An antibody Fv against a Rhodococcus DUF3263 protein

The surface our antibody covers is made of short stretches of helix and the loops beside them, where prolines and aromatic rings lie among charged side chains. It belongs to a DUF3263 domain-containing protein from Rhodococcus. Every structure and every effect on binding that we discuss is predicted by computer, not measured.

Target sequence, possibly one domain of the protein: MDAAILEFACRWLPYGGPPPDEIWIGFGMTTPGFDRRLSKILESVAAREVPAEVRARLRTQLSERARRWTIRSRSTLSS

Starting Fv: VH: QVQLVQSGAEVKKPGSSVKVSCKASGGTFSTYVTNWVRQAPGQGLEWMGGILPIYDIINYAQKFQGRVTITADKSTSTAYMELSSLRSEDTAVYYCARPGPGSTPTGIDMGVWGQGTTVTVSS VL: QSVLTQPPSASGTPGQRVTISCSGSSSFLFIYYVNWYQQLPGTAPKLLIYDNNKRPSGVPDRFSGSKSGTSASLAISGLQSEDEADYYCAATSILSPILVFGGGIKLTVL

Co-folded model of the target and the binder:
């Protein structure tokens, strides 16, 4: 599971991160849940296989998404 | 099961433009990167660019920057590639391609290819 | 953009193991994934190997890929006459969705 999450995050890295529907289809998670799990994985030994530059970019992306999520989390309740 | 069907062959004059279409069927379109690759007669494969429709993110190979325009229409599941200021060296087969089923949609593995569109540029 | 270099041709006899190479810049293998494509005359390319060493469903296990240093390799064991084709490596970076093809290599089965 953790390796699959990390690989998926790497594939979406150049595109600003995975969209909510793709996270749900792939992992059955909300976006905040996925991002929290990825943050924990990046601090683990398992993430050492990923180059340091890629890990740094993933951490930056997570910080940006956390800010955007806080601002915009209310917009999808009616769908 | 996803299939990519491209528009038909075209004969063009130098200085004109060509727009090739690539319709996806039998699978999800908007979250998959559609790539454009060309091959001149007797030559190798050359990546031109790609589009991720859900975010409208478009990337071009440096060689084609300024001459190629890649777009997508999510309502028809169709990607387009337009090449302007055509020259005889633009004579080639133009392919669209994308990741296959089971692959990450933004992966770089082009597991599904269109049939190709021959574009001939002649006086 | 990094140029991927492939020898222009290679050859082998039926039953042999043949290795086809693909070389990049010094940063080639740090952040890149390599794919391999087979192209028969008059047809679209077919994905043979993705993510350095993974095979799509339907590709025989006699095709294998590897990546080491600044180069990648496609190995074909038990060479068959239908393996006569053009082979392309392609690479892209985890950090940027820019794709580059090698020049291609014509494999002849003698």
């Amino acid at each position: 599971m953790d390796a699959a999450i990390l690989e998926f995050a790497c594939r979406w890295l150049p595109y600003g991160g995975p969209p909510p529907d793709e996270i749900w289809i792939g992992f059955g998670m909300t976006t905040p849940g996925f991002d929290r799990r990825l943050s924990k994985i990046l601090e683990s030994v398992a993430a050492r296989e990923v180059p340091a530059e890629v890990r740094a970019r993933l951490r930056t992306q997570l910080s940006e998404r956390a800010r955007r999520w806080t601002i915009r989390s209310r917009s999808t309740l009616s769908s | 099961q996803v299939q990519l069907v491209q528009s038909g062959a075209e004969v063009k004059k130098p200085g004109s433009s060509v727009k090739v279409s690539c319709k996806a069927s039998g699978g999800t379109f908007s979250t998959y990167v559609t790539n454009w690759v060309r091959q001149a007669p007797g030559q190798g494969l050359e990546w031109m660019g790609g589009i991720l429709p859900i975010y409208d993110i478009i990337n071009y190979a440096q060689k084609f920057q300024g001459r190629v325009t890649i777009t997508a229409d999510k309502s028809t599941s169709t990607a387009y590639m337009e090449l302007s200021s055509l020259r005889s060296e633009d004579t080639a087969v133009y392919y669209c391609a994308r990741p296959g089923p089971g692959s990450t949609p933004t992966g770089i593995d082009m597991g599904v290819w269109g049939q190709g569109t021959t574009v001939t540029v002649s006086s | 953009q990094s140029v991927l270099t492939q020898p222009p041709s290679a050859s082998g006899t039926p039953g042999q193991r043949v290795t086809i190479s693909c070389s990049g810049s010094s940063s080639f293998l740090f952040i890149y994934y390599v794919n391999w494509y087979q192209q028969l005359p008059g047809t679209a390319p077919k994905l043979l190997i993705y993510d350095n060493n993974k095979r799509p469903s339907g590709v025989p296990d006699r095709f294998s890929g590897s990546k080491s240093g600044t180069s990648a390799s496609l190995a074909i064991s038990g060479l068959q006459s239908e393996d006569e084709a053009d082979y392309y490596c392609a690479a892209t970076s985890i950090l940027s969705p820019i794709l580059v093809f090698g020049g291609g290599i014509k494999l002849t089965v003698l």

Antibody residues carry H: for the heavy chain or L: for the light chain and are numbered sequentially along each. Target residues have no prefix. We compare each mutant with the working design, the best so far, beginning with the starting Fv.

Problem. Can you tell me whether H:T31Y and H:V33W, made together, are likely to hurt the interaction?

Solution. Yes, they are predicted to hurt it, so we keep neither. In CDR-H1, H:Thr31 only grazes Trp12 and Glu22, while H:Val33 rests against Tyr15. The mutant cannot be placed reliably on the target. The new rings may crowd the interface, but we cannot say which change is responsible.

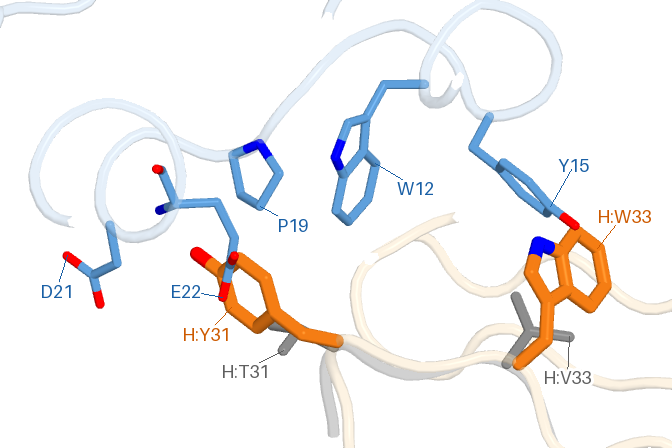
H:T31Y and H:V33W laid onto the earlier pose near Trp12, Tyr15 and Glu22, with old side chains gray, new ones orange and target residues blue. Only one of the repeated predictions is pictured each time, with dashes for its possible hydrogen bonds; only those that persist from model to model count as bonds in the text.

Problem. True or false: the L:I94N mutant would outperform the working design.

Solution. False, it is expected to underperform. L:Ile94 in CDR-L3 lies against Cys10 and Val54, and with asparagine the binding mode becomes uncertain. A polar amide probably suits this nonpolar patch poorly. Isoleucine stays.

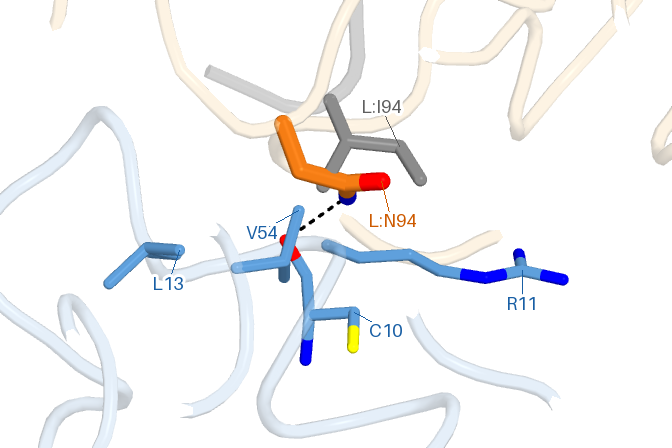
L:I94N with the target's Cys10, Arg11, Leu13 and Val54.

Problem. Does H:T106V strengthen or weaken the complex?

Solution. Neither, as modelled, so we leave the working design alone. H:Thr106 in CDR-H3 hydrogen-bonds to the Arg11 backbone and touches Trp12 and Tyr15. Valine, similar in shape but without the hydroxyl, packs against all three. Nearby, H:Tyr55 loses its Tyr15 contact and its hydrogen bond to the Gly17 backbone. The new packing may offset these losses.

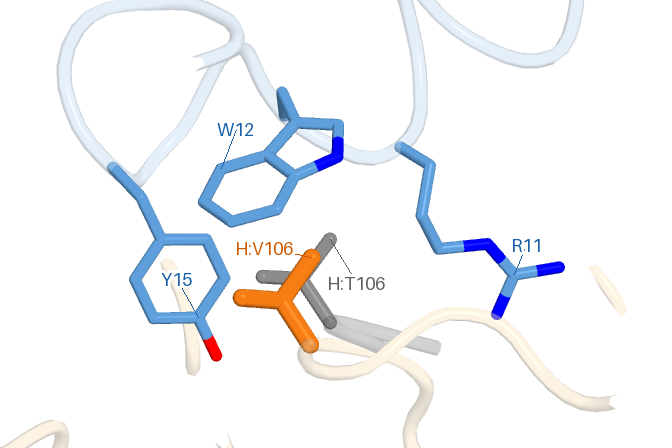
H:T106V with the target's Arg11, Trp12 and Tyr15.

Problem. Would you expect L:S96E to hurt the interaction?

Solution. No, the predicted interaction stays about the same, and we do not adopt the change. Serine and glutamate alike only brush Pro14 from this CDR-L3 position, so the added charge has no evident partner in this model.

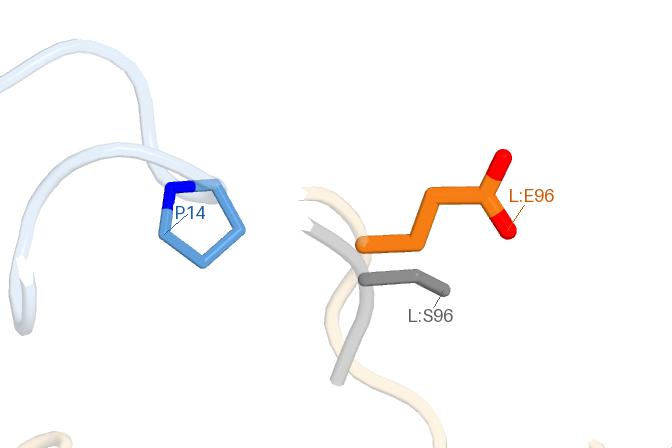
L:S96E beside the target's Pro14.

Problem. True or false: L:F30V would bind better than the working design.

Solution. True, by prediction, and it becomes the working design. L:Phe30 in CDR-L1 sits against Pro51, which the smaller valine hardly reaches. H:Pro105 also loses its contact with Trp12. These losses do not explain the gain, though perhaps the loop accommodates a compact side chain more easily than a ring.

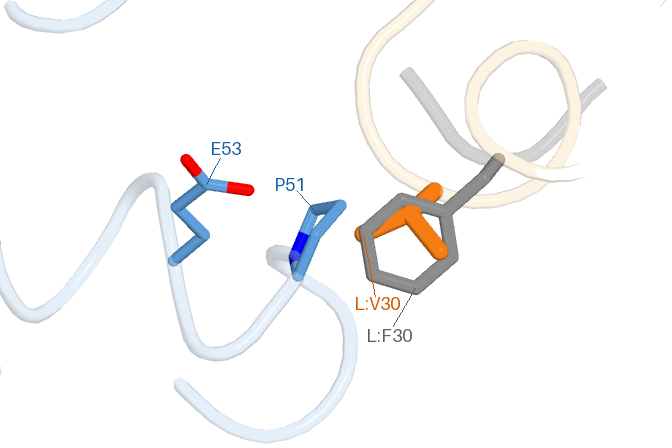
L:F30V near the target's Pro51 and Glu53.

Problem. Does L:I31L strengthen or weaken the complex?

Solution. It strengthens the modelled complex, and we carry it forward. In the working design, L:Ile31 of CDR-L1 only skims Glu53 and Val54, whereas leucine settles against Pro51 and Glu53. L:Val30 now meets Pro51 and H:Pro105 regains Trp12, although L:Ile94 loses Cys10. Leucine branches one carbon farther from the backbone than isoleucine, which seems to put the same bulk where the target can use it.

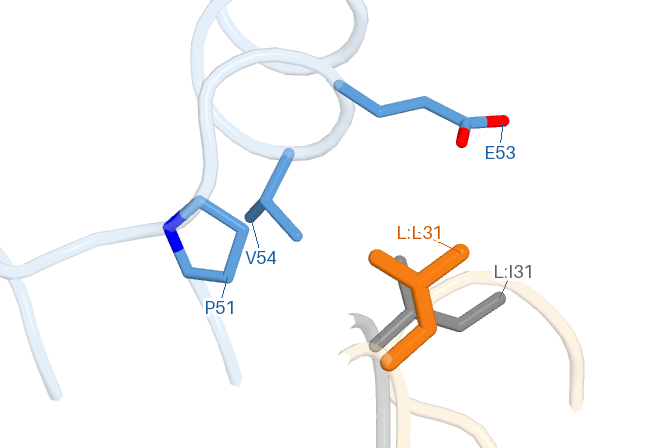
L:I31L with the target's Pro51, Glu53 and Val54.

Problem. Could you say whether adding H:T106V and L:S96E together is likely to hurt the interaction?

Solution. No, the pair is predicted to help, and both enter the working design. Valine again trades the hydrogen bond to the Arg11 backbone for packing, keeping Trp12 and Tyr15. Where L:Ser96 only brushes Pro14, L:Glu96 now forms a salt bridge with Arg57. H:Thr104 loses contact with Phe8. It is tempting to credit the bridge, but each change is neutral alone in the earlier background, and CDR-L1 now differs too. We cannot assign the gain to either one.

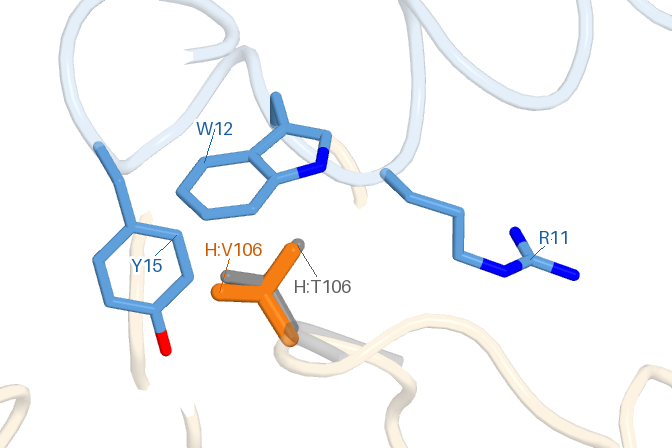
H:T106V in the double mutant, with the target's Arg11, Trp12 and Tyr15.

Problem. True or false: L:L95Y would outperform the working design.

Solution. False, its computed binding is far worse, and we discard it. L:Leu95 in CDR-L3 fits against Glu53, Val54 and Arg57, but tyrosine retains only Val54. Although L:Tyr33 gains contact with Glu7, the salt bridge from L:Lys54 to Glu7 disappears, H:Tyr55 leaves Trp12 and L:Val30 leaves Pro51. The rigid ring probably fits this helix badly enough to disturb distant contacts.

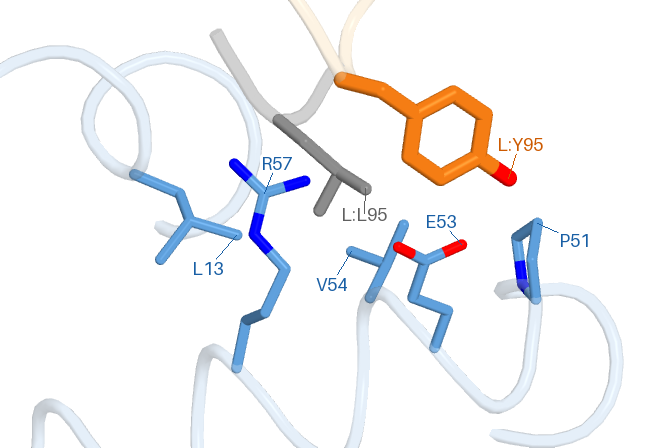
L:L95Y near the target's Glu53, Val54 and Arg57.

Problem. Does L:L31K make the complex stronger or weaker?

Solution. Much weaker, in the prediction, so leucine stays. Lysine exchanges leucine's packing against Pro51 and Glu53 for a salt bridge to Glu53. Meanwhile L:Val30 loses Pro51, and L:Glu96 loses its bridge to Arg57. Charged groups must shed water to pair, and the new bridge apparently cannot repay what is lost.

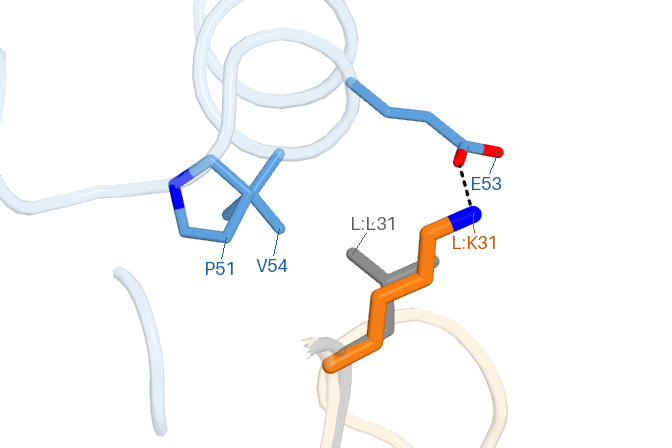
L:L31K with the target's Pro51, Glu53 and Val54.

Problem. Do you think L:Y33R is likely to hurt the interaction?

Solution. Yes, it is predicted to, and we keep tyrosine. L:Tyr33 in CDR-L1 leans on Arg11. Arginine forms a salt bridge with Glu7, and H:Asp109 gains one with Arg11, but the new positive charge also sits close to Arg11. That repulsion and the lost ring contact may outweigh the bridges.

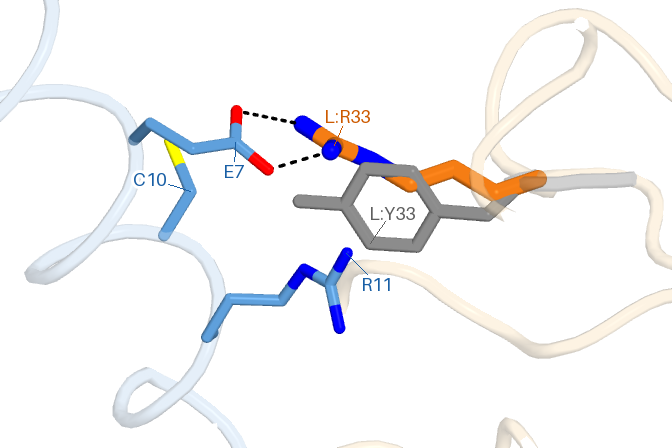
L:Y33R with the target's Glu7, Cys10 and Arg11.

Problem. True or false: the L:L95R mutant would beat the working design.

Solution. False, it is expected to fall far short, and we set it aside. A salt bridge to Glu53 replaces leucine's packing along Glu53, Val54 and Arg57, and the antibody shifts on the target. H:Asn59 and L:Ile98 pick up contacts with Pro14, while H:Tyr55 loses Trp12, Tyr15 and its hydrogen bond to Gly17. Taken with the tyrosine mutant, this suggests that leucine's nonpolar shape is what suits the site.

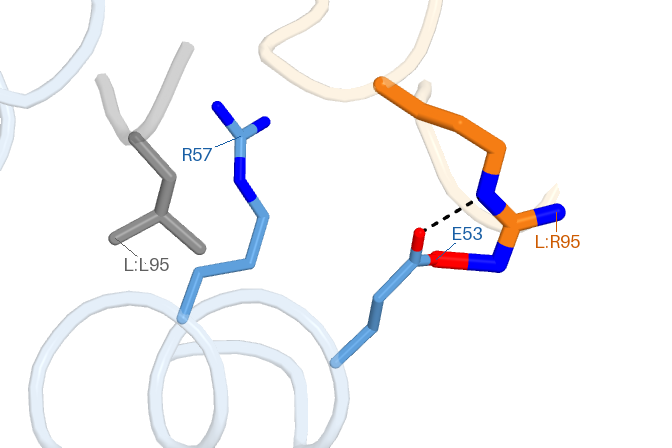
L:L95R near the target's Glu53 and Arg57, with the old binder laid onto the new pose.

Problem. Does H:V106G strengthen or weaken the complex?

Solution. It is predicted to strengthen it, and glycine joins the working design. Valine presses against Arg11, Trp12 and Tyr15, while glycine scarcely touches them, so the contacts do not account for the result. Possibly the missing side chain and freer backbone let CDR-H3 settle more comfortably than either threonine or valine allows.

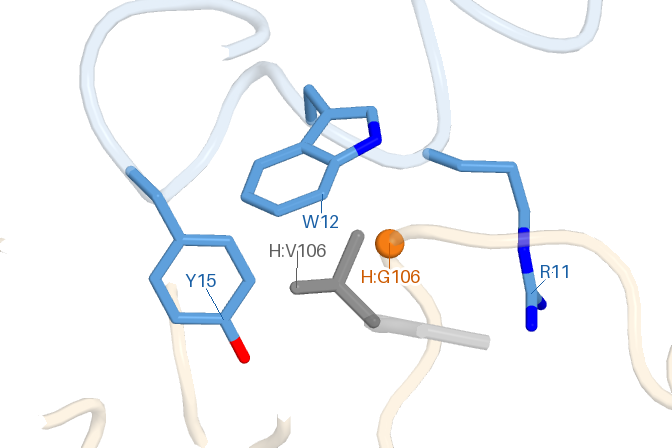
H:V106G with the target's Arg11, Trp12 and Tyr15.

Problem. Can you tell me whether L:I94D is likely to hurt the interaction?

Solution. Yes, the predicted harm is large, so we retain isoleucine. L:Ile94 rests on Val54, and the aspartate mutant yields no trustworthy arrangement of the complex. As with asparagine, the likely trouble is a polar group facing a nonpolar surface, this time with a full charge.

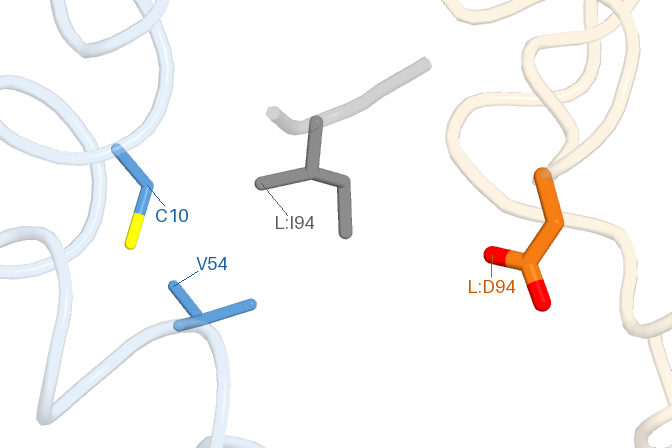
L:I94D laid onto the earlier pose beside the target's Cys10 and Val54.

Problem. True or false: H:Y55W would outperform the working design.

Solution. False, it underperforms badly in the prediction, and tyrosine stays. H:Tyr55 in CDR-H2 lies against Tyr15 and Pro19 and hydrogen-bonds to the Gly17 backbone. Tryptophan spreads over Tyr15, Gly16, Gly17 and Pro19 without making that bond. Broader coverage seems a poor substitute for a well-placed hydroxyl, and the extra bulk may carry its own cost.

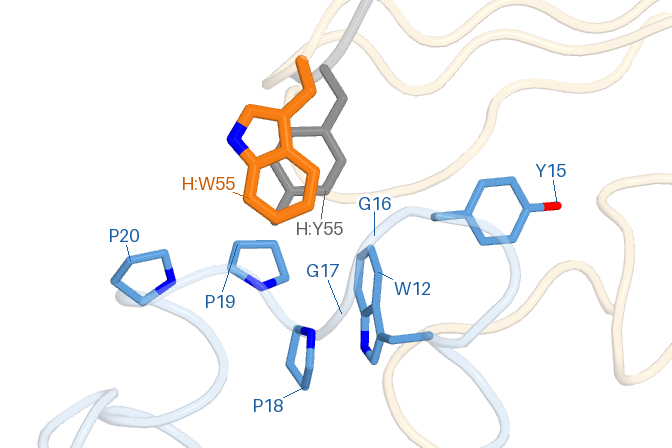
H:Y55W near the target's Tyr15, Gly16, Gly17 and Pro19.

Problem. Does H:G106E strengthen or weaken the complex?

Solution. It greatly weakens the modelled complex, and we keep glycine. Where glycine makes only glancing contact, glutamate packs against Trp12 and Tyr15 and adds a backbone hydrogen bond to Tyr15. However, H:Ile54 loses Pro19, H:Tyr55 loses Tyr15 and H:Thr104 loses its packing with Arg11. The long, charged side chain appears to gain its contacts at its neighbors' expense.

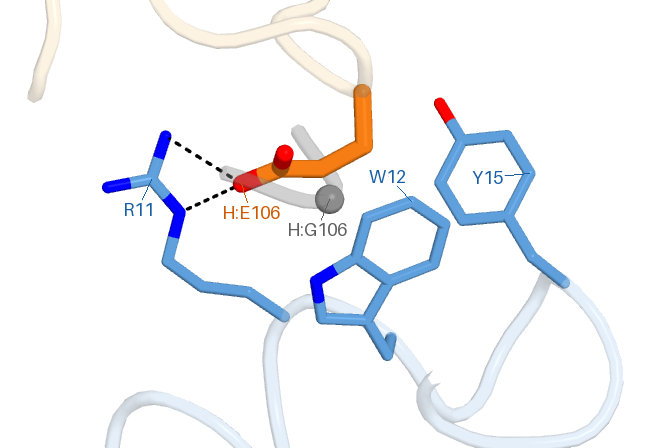
H:G106E with the target's Arg11, Trp12 and Tyr15.

The best design of the series therefore differs from the start by L:F30V, L:I31L, L:S96E and H:T106G. Its predicted binding is far better than that of the starting Fv, and its interface is modelled with confidence.

Final Fv: VH: QVQLVQSGAEVKKPGSSVKVSCKASGGTFSTYVTNWVRQAPGQGLEWMGGILPIYDIINYAQKFQGRVTITADKSTSTAYMELSSLRSEDTAVYYCARPGPGSTPGGIDMGVWGQGTTVTVSS VL: QSVLTQPPSASGTPGQRVTISCSGSSSFLVLYYVNWYQQLPGTAPKLLIYDNNKRPSGVPDRFSGSKSGTSASLAISGLQSEDEADYYCAATSILEPILVFGGGIKLTVL

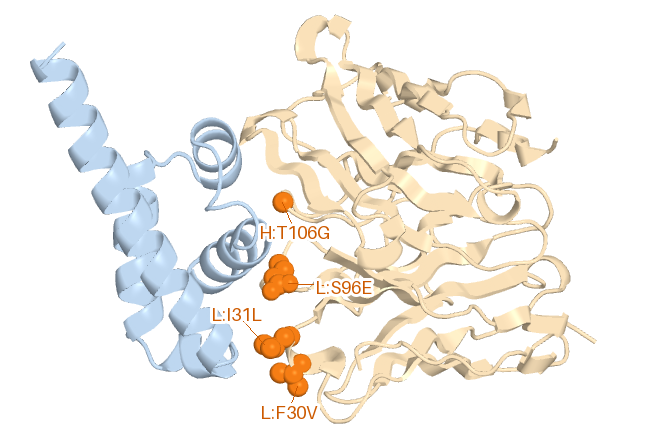
The whole final complex, with the target pale blue, the binder pale orange and the side chains that differ from the start as orange spheres.

So what does this target want? Around Pro51, Glu53, Val54 and Arg57, the predictions favor aliphatic side chains of moderate size: L:Val30, L:Leu31, L:Ile94 and L:Leu95. On the loop from Pro14 to Pro19, they favor H:Tyr55, whose ring packs while it hydrogen-bonds to Gly17, accompanied by the nonpolar H:Val33, H:Leu52, H:Ile54, H:Ile57 and L:Pro97, none of which is tested alone. At H:106, glycine fares best of the residues tried.

Charge has its place in the final model, where L:Asp51 and H:Asp109 pair with Arg11 and L:Lys54 pairs with Glu7. The role of L:Glu96 is less certain, since its bridge to Arg57 is not among the final contacts. The predictions argue against polar residues at L:94, larger aromatic side chains at L:95 and H:55, and glutamate at H:106. At L:31, L:33 and L:95, they consistently favor keeping a well-packed side chain over trading it for a positive charge and a salt bridge.